The target was the 50S ribosomal protein L19 from Candidatus Roizmanbacteria.

Target sequence: MANHIIVKDVDCKIGDTIKISYSFKEGDKFKKQIFQGILLAIKGEGNNRMITVRKLSHDNLGIERIFPVISPFIESVTVVKHGVVRRSKLYFIRKLSESELRDRLT

Starting minibinder sequence: SIANLVRRLRRRARRAFRKQYRKSRAEMKKDGISKSVRRKYKNFYKSFSRYFLEDIITPENIKGLSKDDIKDLIREGVLVIKHMAEYFASQQ

This is the structural model for those sequences.
Amino acid sequence: MANHIIVKDVDCKIGDTIKISYSFKEGDKFKKQIFQGILLAIKGEGNNRMITVRKLSHDNLGIERIFPVISPFIESVTVVKHGVVRRSKLYFIRKLSESELRDRLT
Amino acid sequence: SIANLVRRLRRRARRAFRKQYRKSRAEMKKDGISKSVRRKYKNFYKSFSRYFLEDIITPENIKGLSKDDIKDLIREGVLVIKHMAEYFASQQ
């Protein structure tokens, strides 16, 4: 089971805080966004490889998104902070506040 | 109950995803995109839809999200399905 993956030439490990700069077209509008959060999961194979990232929030609200690894709409990825998280602990990361996650991932 | 809400949201997302997938697949076929490429897109769509419904639309993740946040989340999933069709088509 993979615990790391290369996305846009950046090696990302489960538990890392990563910053994803991405773009997409909605209707006739072109939008650019930044999504920063903890890499929780890596799933799929080949062209179907996908990562799940949970956004960091000040108010315990977490939004999770799935990014296809091969998506051309991912412009760049940066590892902001390396986290050391055992796989068994990832399940309750979703229940912790942002400050609690910070404390546990340092 | 949260379980009923999650089931309703999964059905809503599944319907929106399938609608976009069917539209994108039909456009690829009309544009002469090969069966091999269309099959790769189908496999992507099946995996993405399953992971989204199972991993994102859950009691834990939906709890505390506004109705607008949920709408945006589903809309962004639809956009991924749309944009990946364009990506696969561009590979031919």

All structures and effects on binding described here were predicted by computer, and none was measured.

## Variant 1: E76Q+Y87Q

E76Q+Y87Q was expected to reduce affinity relative to the starting design, which remained the reference. Both mutations lay in the binder's fourth helix. E76 had formed a salt bridge with target R65, whereas the neutral glutamine hydrogen-bonded to that arginine and rested against it. Q87 still met target I70 and P72, though without an aromatic ring to cover them. Elsewhere, binder S47, Y51 and H83 lost touch with target N48, G44 and K25, respectively. Either mutation could have been responsible.

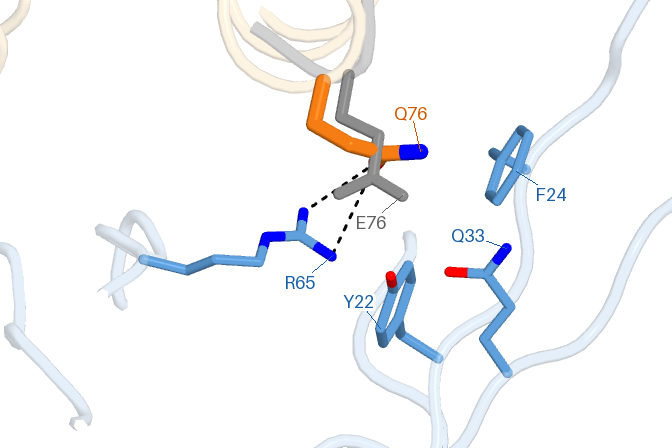
E76Q near target Y22, F24, Q33 and R65, with the old side chain in gray, the new one in orange and target residues in blue. Here and below, any dashes link polar atoms that lie close in one sampled model; a bond that most other predictions lack is treated as absent in the text.

## Variant 2: E76T+F88S

A large reduction in affinity was expected for E76T+F88S. The pair removed the charge that had paired with target R65 and the ring that had rested on target N47, leaving small polar side chains at both sites in helix 4. The variant could not be placed reliably on the target, so its contacts were unknown and the two effects could not be separated.

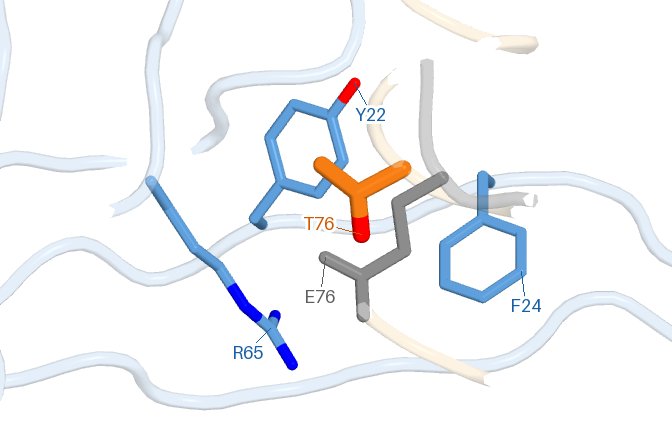
E76T beside target Y22, F24 and R65.

## Variant 3: N43H+L79W

N43H+L79W was expected to reduce affinity sharply. In helix 2, histidine only grazed target N48, as the asparagine had. In helix 4, L79 had lain against target F24, and the tryptophan spread further, over target S23, F24, K25 and F73, with a hydrogen bond to the K25 backbone. Meanwhile, the salt bridge between binder R75 and target E26 disappeared. The bulky indole may have disturbed that neighboring pair, although it was not tested apart from N43H.

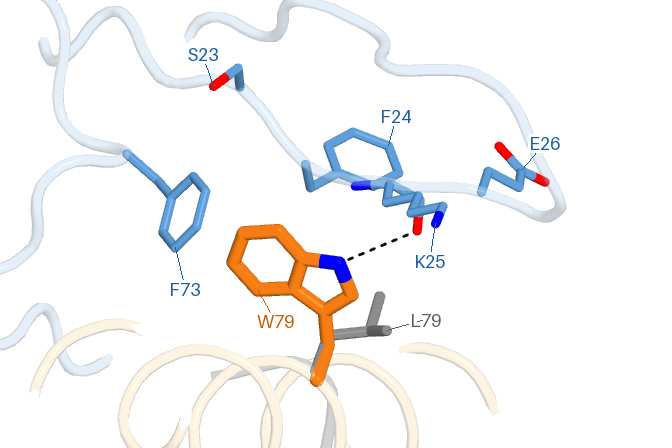
L79W among target S23, F24, K25, E26 and F73.

## Variant 4: Y51M+Y87W

Combining Y51M with Y87W was expected to reduce affinity. Y51, in helix 2, had covered target K43, G44 and M50, and methionine kept K43 and M50 but no longer reached G44. W87 retained target I70 and P72 and extended to N47. Binder E76 gained a hydrogen bond to target Y22, while binder S47 came away from target N48. A flexible methionine may have covered its site less well than a flat ring, but the tryptophan could equally have carried the cost.

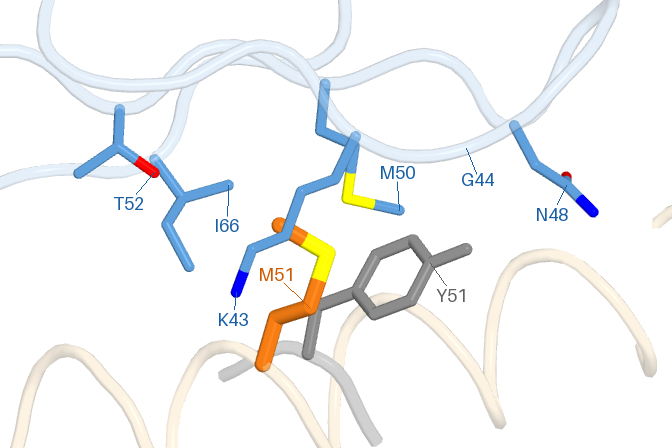
Y51M with target K43, G44, N48, M50, T52 and I66.

## Variant 5: Y51K+I56F

For Y51K+I56F, affinity was expected to fall steeply, and no dependable binding arrangement emerged. Both sites were in helix 2, where Y51 had lain beside target K43 and I56 against target E64, R65 and I66. Lysine could have brought a positive charge up to the target's own lysine, and phenylalanine might have been too large for the isoleucine's place. Both explanations remained conjecture.

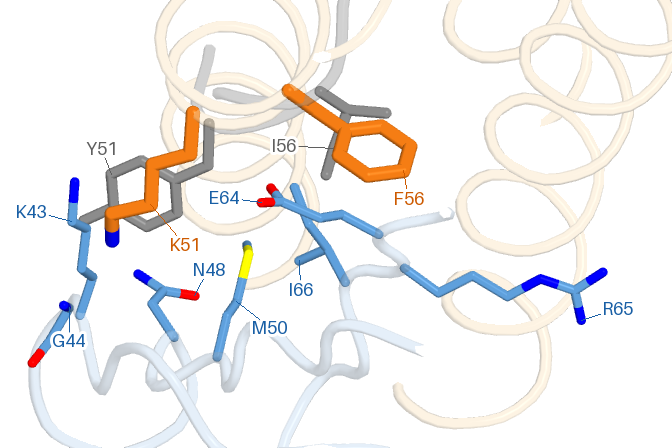
I56F and Y51K with target K43, G44, N48, M50, E64, R65 and I66.

## Variant 6: F44L+Y87K

F44L+Y87K was expected to reduce affinity greatly. Binder F44, in helix 2, had rested on target M50 and P68, with a backbone-mediated hydrogen bond to target N48, and Y87 had covered target I70 and P72. The variant's position on the target was too uncertain to read new contacts. Removing an aromatic ring from each helix plausibly left too little cover for these nonpolar residues.

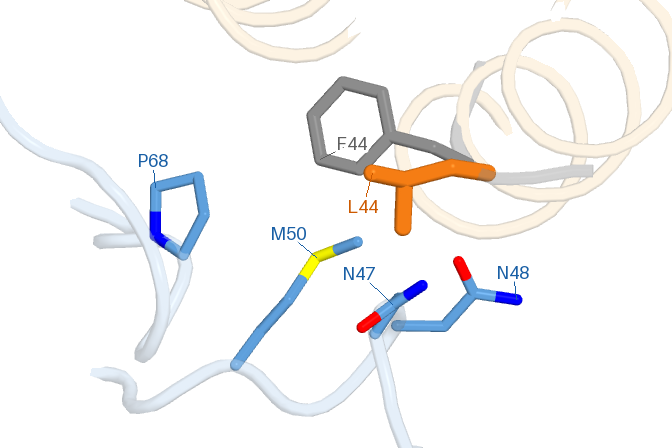
F44L, with the variant laid onto the earlier design's pose, near target N47, N48, M50 and P68.

## Variant 7: F88L

On its own, F88L was expected to cause a large reduction in affinity. The phenylalanine, near the end of helix 4, had leaned on target N47, whereas leucine made no consistent contact with the target. Hydrophobicity alone was therefore insufficient, and the ring's reach or flat face probably mattered. This suggested that F88S could have contributed to the result of variant 2.

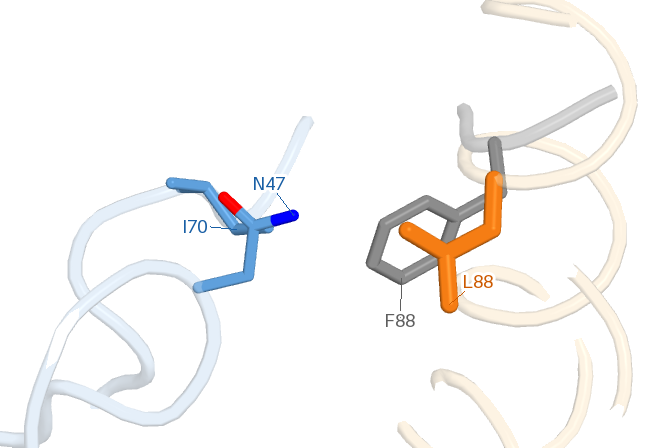
F88L next to target N47 and I70.

## Variant 8: G64S

G64S was expected to enhance affinity, and this variant became the reference. Position 64, in the binder's third helix, only brushed target L61 as either glycine or serine, so the contacts did not explain the gain. Serine allows less backbone freedom than glycine and may have steadied this part of the binder.

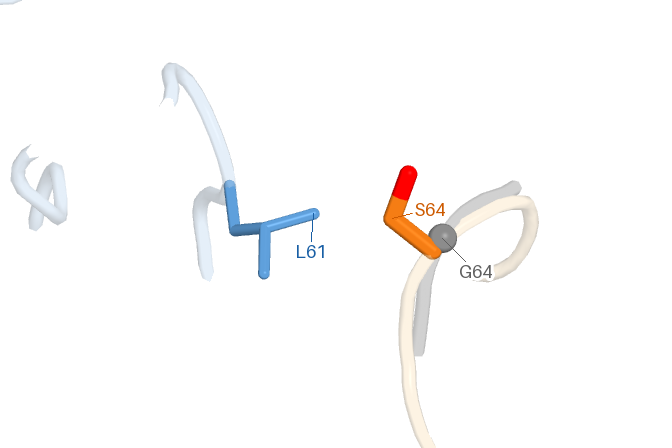
G64S near target L61.

## Variant 9: F52I+Y87S

Adding F52I+Y87S to the new reference was expected to reduce affinity severely, and the resulting complex was too uncertain to interpret. F52, in helix 2, had made only glancing contact with target I66, though it may have supported the binder's own fold. Serine at position 87 offered little to replace the ring over target I70 and P72. Neither mutation was tested alone.

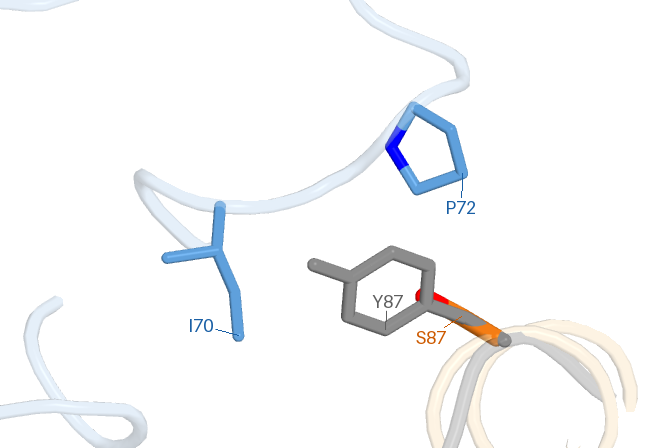
Y87S, with the variant laid onto the earlier design's pose, beside target I70 and P72.

## Variant 10: Y87W

Y87W alone was expected to reduce affinity. Tryptophan lay against target I70 and P72 just as tyrosine had, so the contacts gave no clear reason. The larger ring system may simply have fitted less well. The result also showed that Y51M was not needed to account for the decline in variant 4.

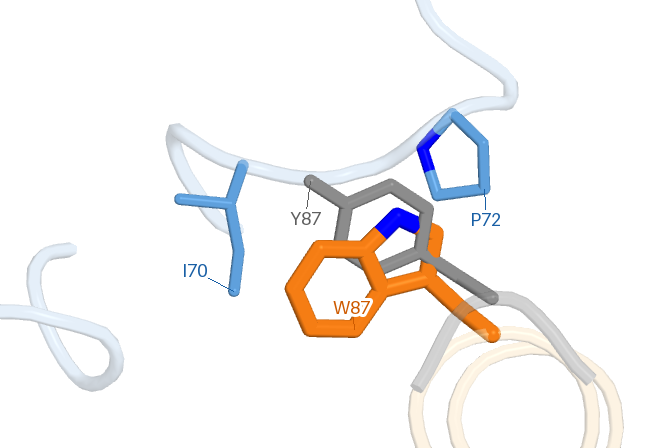
Y87W against target I70 and P72.

## Variant 11: N43S+E76R

Enhanced affinity was expected from N43S+E76R, and both mutations joined G64S in the reference. Where N43 had only skimmed target N48, the shorter serine formed a hydrogen bond to it. R76 gave up the salt bridge with target R65 and hydrogen-bonded to target Y22 and Q33 instead, despite bringing a like charge close to R65. Binder N61 lost its hydrogen bond to target R54, and binder L73 its contact with target R65.

The new hydrogen bonds presumably outweighed these losses, but the credit could not be divided between the mutations. The original salt bridge at position 76 was evidently dispensable in this setting.

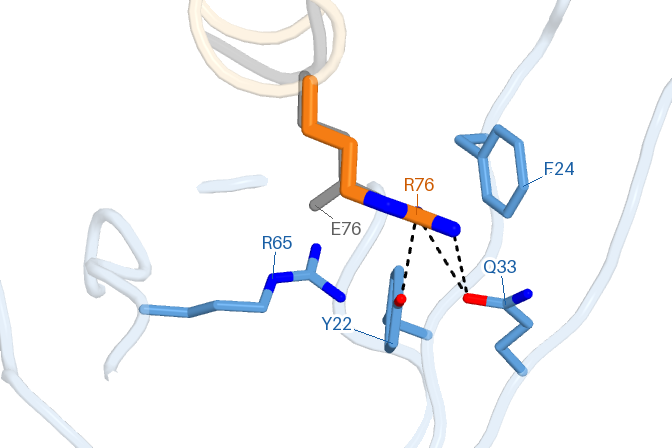
E76R among target Y22, F24, Q33 and R65.

## Variant 12: Y87W

On the updated reference, Y87W was again expected to reduce affinity. The indole reached target N47 as well as I70 and P72, and binder R76 settled against target R65, but binder F88 lost its contact with target I70. Tryptophan may have competed with its neighbor for the same surface. No such loss had appeared in variant 10, however, so a generally poorer fit was the more consistent interpretation.

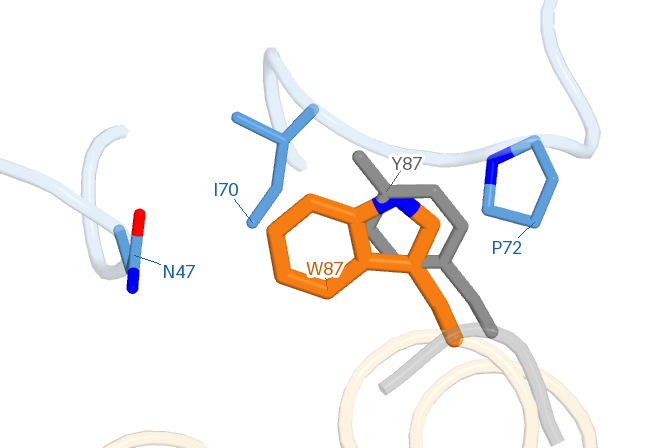
Y87W with target N47, I70 and P72.

## Variant 13: I56L

I56L was expected to leave affinity about the same and was not retained. Leucine kept the isoleucine's contacts with target E64 and I66 but dropped the one with R65. Binder R76 came to rest against target R65, and binder N61 regained its hydrogen bond to target R54. The site appeared to accept either of these similarly sized aliphatic side chains.

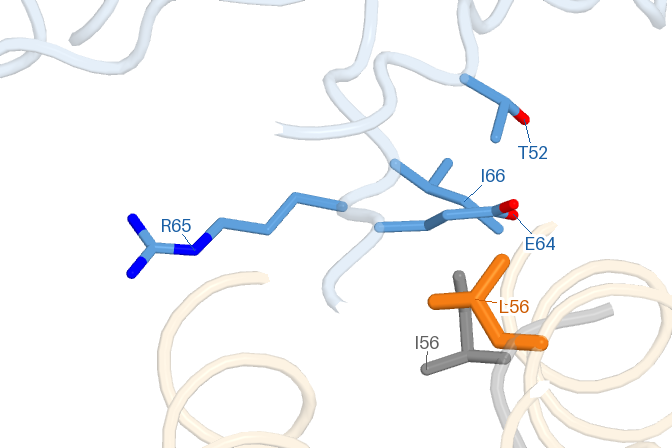
I56L near target T52, E64, R65 and I66.

## Variant 14: S64R+H83F

With S64R+H83F, a steep reduction in affinity was expected. Serine had been only marginally in touch with target L61 and G62. Arginine lay against both and hydrogen-bonded to the G62 backbone, but also approached the positively charged target R54. In helix 4, H83 had contacted target F24 and F73 and hydrogen-bonded to the backbone of target K25. Phenylalanine, which lacks the ring nitrogens for such a bond, kept only F73.

Binder L73 and R76 both gained contact with target R65, without rescuing the variant. Charge repulsion, loss of the histidine's interactions, or both could have been the cause.

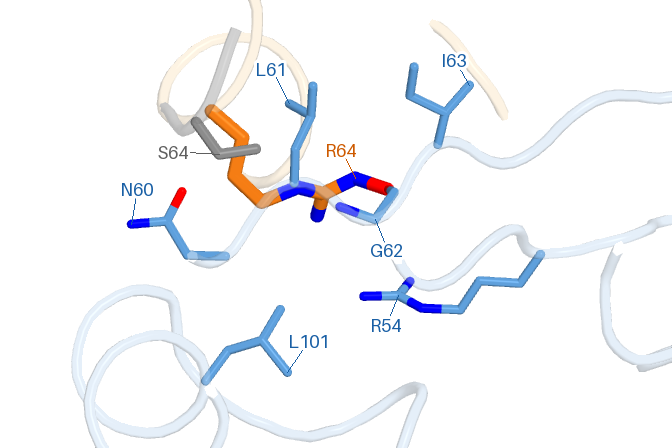
S64R with target R54, N60, L61, G62, I63 and L101.

## Variant 15: D55N

The single mutation D55N was expected to reduce affinity. D55, in helix 2, had formed a salt bridge with target K43, whereas asparagine, similar in size but uncharged, only brushed target E64 and R94. Binder F88 also lost target I70. A restored hydrogen bond from binder N61 to target R54 and a contact between binder R76 and target R65 did not compensate. The negative charge was most likely what made aspartate useful here.

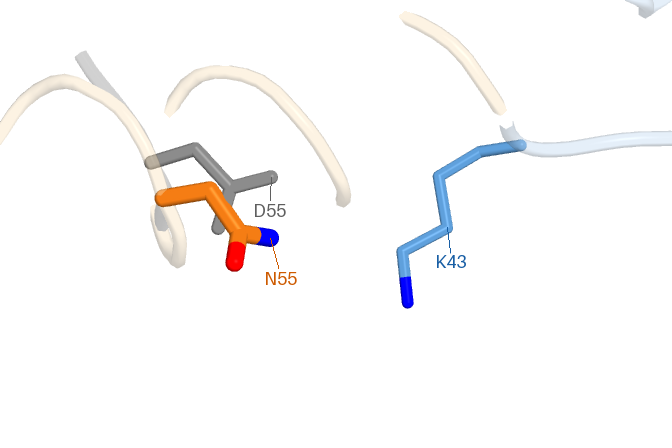
D55N beside target K43.

## Variant 16: E60K

Little change in affinity was expected from E60K, and the reference was kept. In helix 3, the glutamate had rested against target S97, while lysine touched target L61 instead. Binder R76 lost its hydrogen bond to target Y22. Neither side chain at position 60 formed a salt bridge with the target, which may explain why reversing the charge mattered so little.

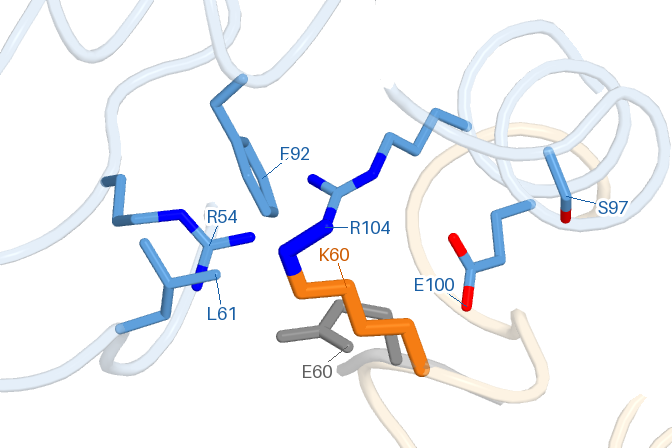
E60K with target R54, L61, F92, S97, E100 and R104.

## Variant 17: A3F+N61R

A3F+N61R was expected to reduce affinity by a wide margin. Position 3, in helix 1, had no lasting contact with the target before or after the mutation. N61, in helix 3, had sat loosely by target R54, G62 and E64. Arginine lay against target E64 and formed a salt bridge with it, but also came close to target R54 and R94. Repulsion from those arginines may have outweighed the new pairing, though an effect of A3F on the binder's fold could not be excluded.

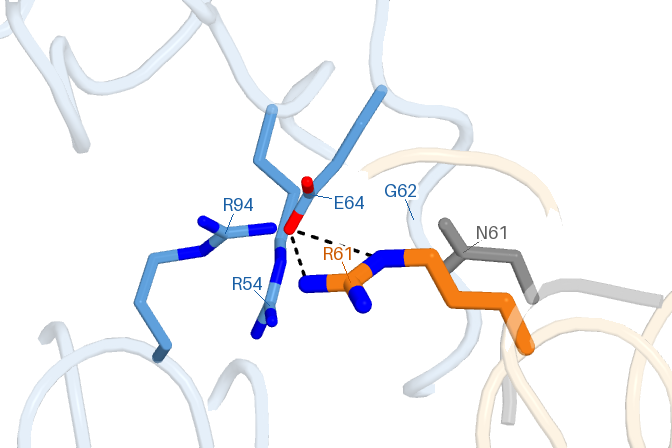
N61R among target R54, G62, E64 and R94.

## Final design and the target's preferences

The best design overall was variant 11, which carried N43S+G64S+E76R. It was expected to enhance affinity over the starting design, and its interface was predicted with confidence.

Final sequence: SIANLVRRLRRRARRAFRKQYRKSRAEMKKDGISKSVRRKYKSFYKSFSRYFLEDIITPENIKSLSKDDIKDLIRRGVLVIKHMAEYFASQQ

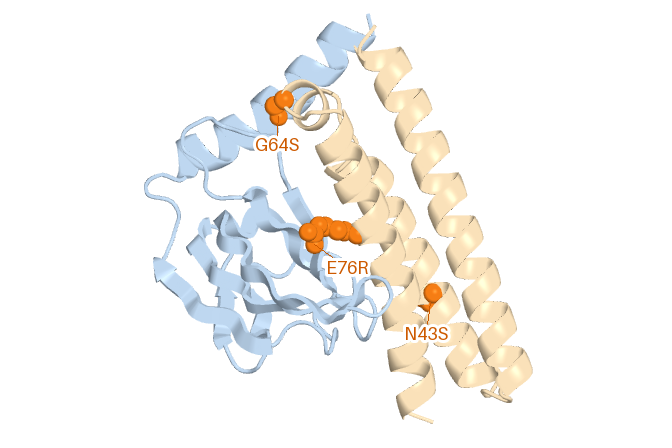
The whole final complex, with the target in pale blue, the binder in pale orange and the side chains that differ from the start as orange spheres.

The predictions favored an interface carried by binder helices 2 and 4, with aromatic and aliphatic side chains over the target's nonpolar residues. In helix 2, F44, F48 and Y51 gathered around target M50, and either isoleucine or leucine suited position 56, by target I66. In helix 4, V80 and M84 covered target P68, Y87 lay on target I70 and P72, and F88 met target N47 and I70. The evidence on side-chain shape was clearest for tyrosine over tryptophan at 87 and phenylalanine over leucine at 88, while F48, V80 and M84 were never varied.

Around this core, the predictions favored a negative charge at binder position 55 facing target K43, serine at 64, and S43 together with R76, hydrogen-bonding to target N48 and to target Y22 and Q33, respectively. The design also retained R75 paired with target E26, and H83 bonded to the target's K25 backbone. Position 60 tolerated either glutamate or lysine.

The predictions argued against replacing the interface's aromatic rings and, less firmly because these mutations came in pairs, against tryptophan at binder position 79 and arginine at 61 or 64, close to target R54. Added contacts were no guarantee of improvement, since several larger side chains touched more of the target in variants that were expected to bind less well.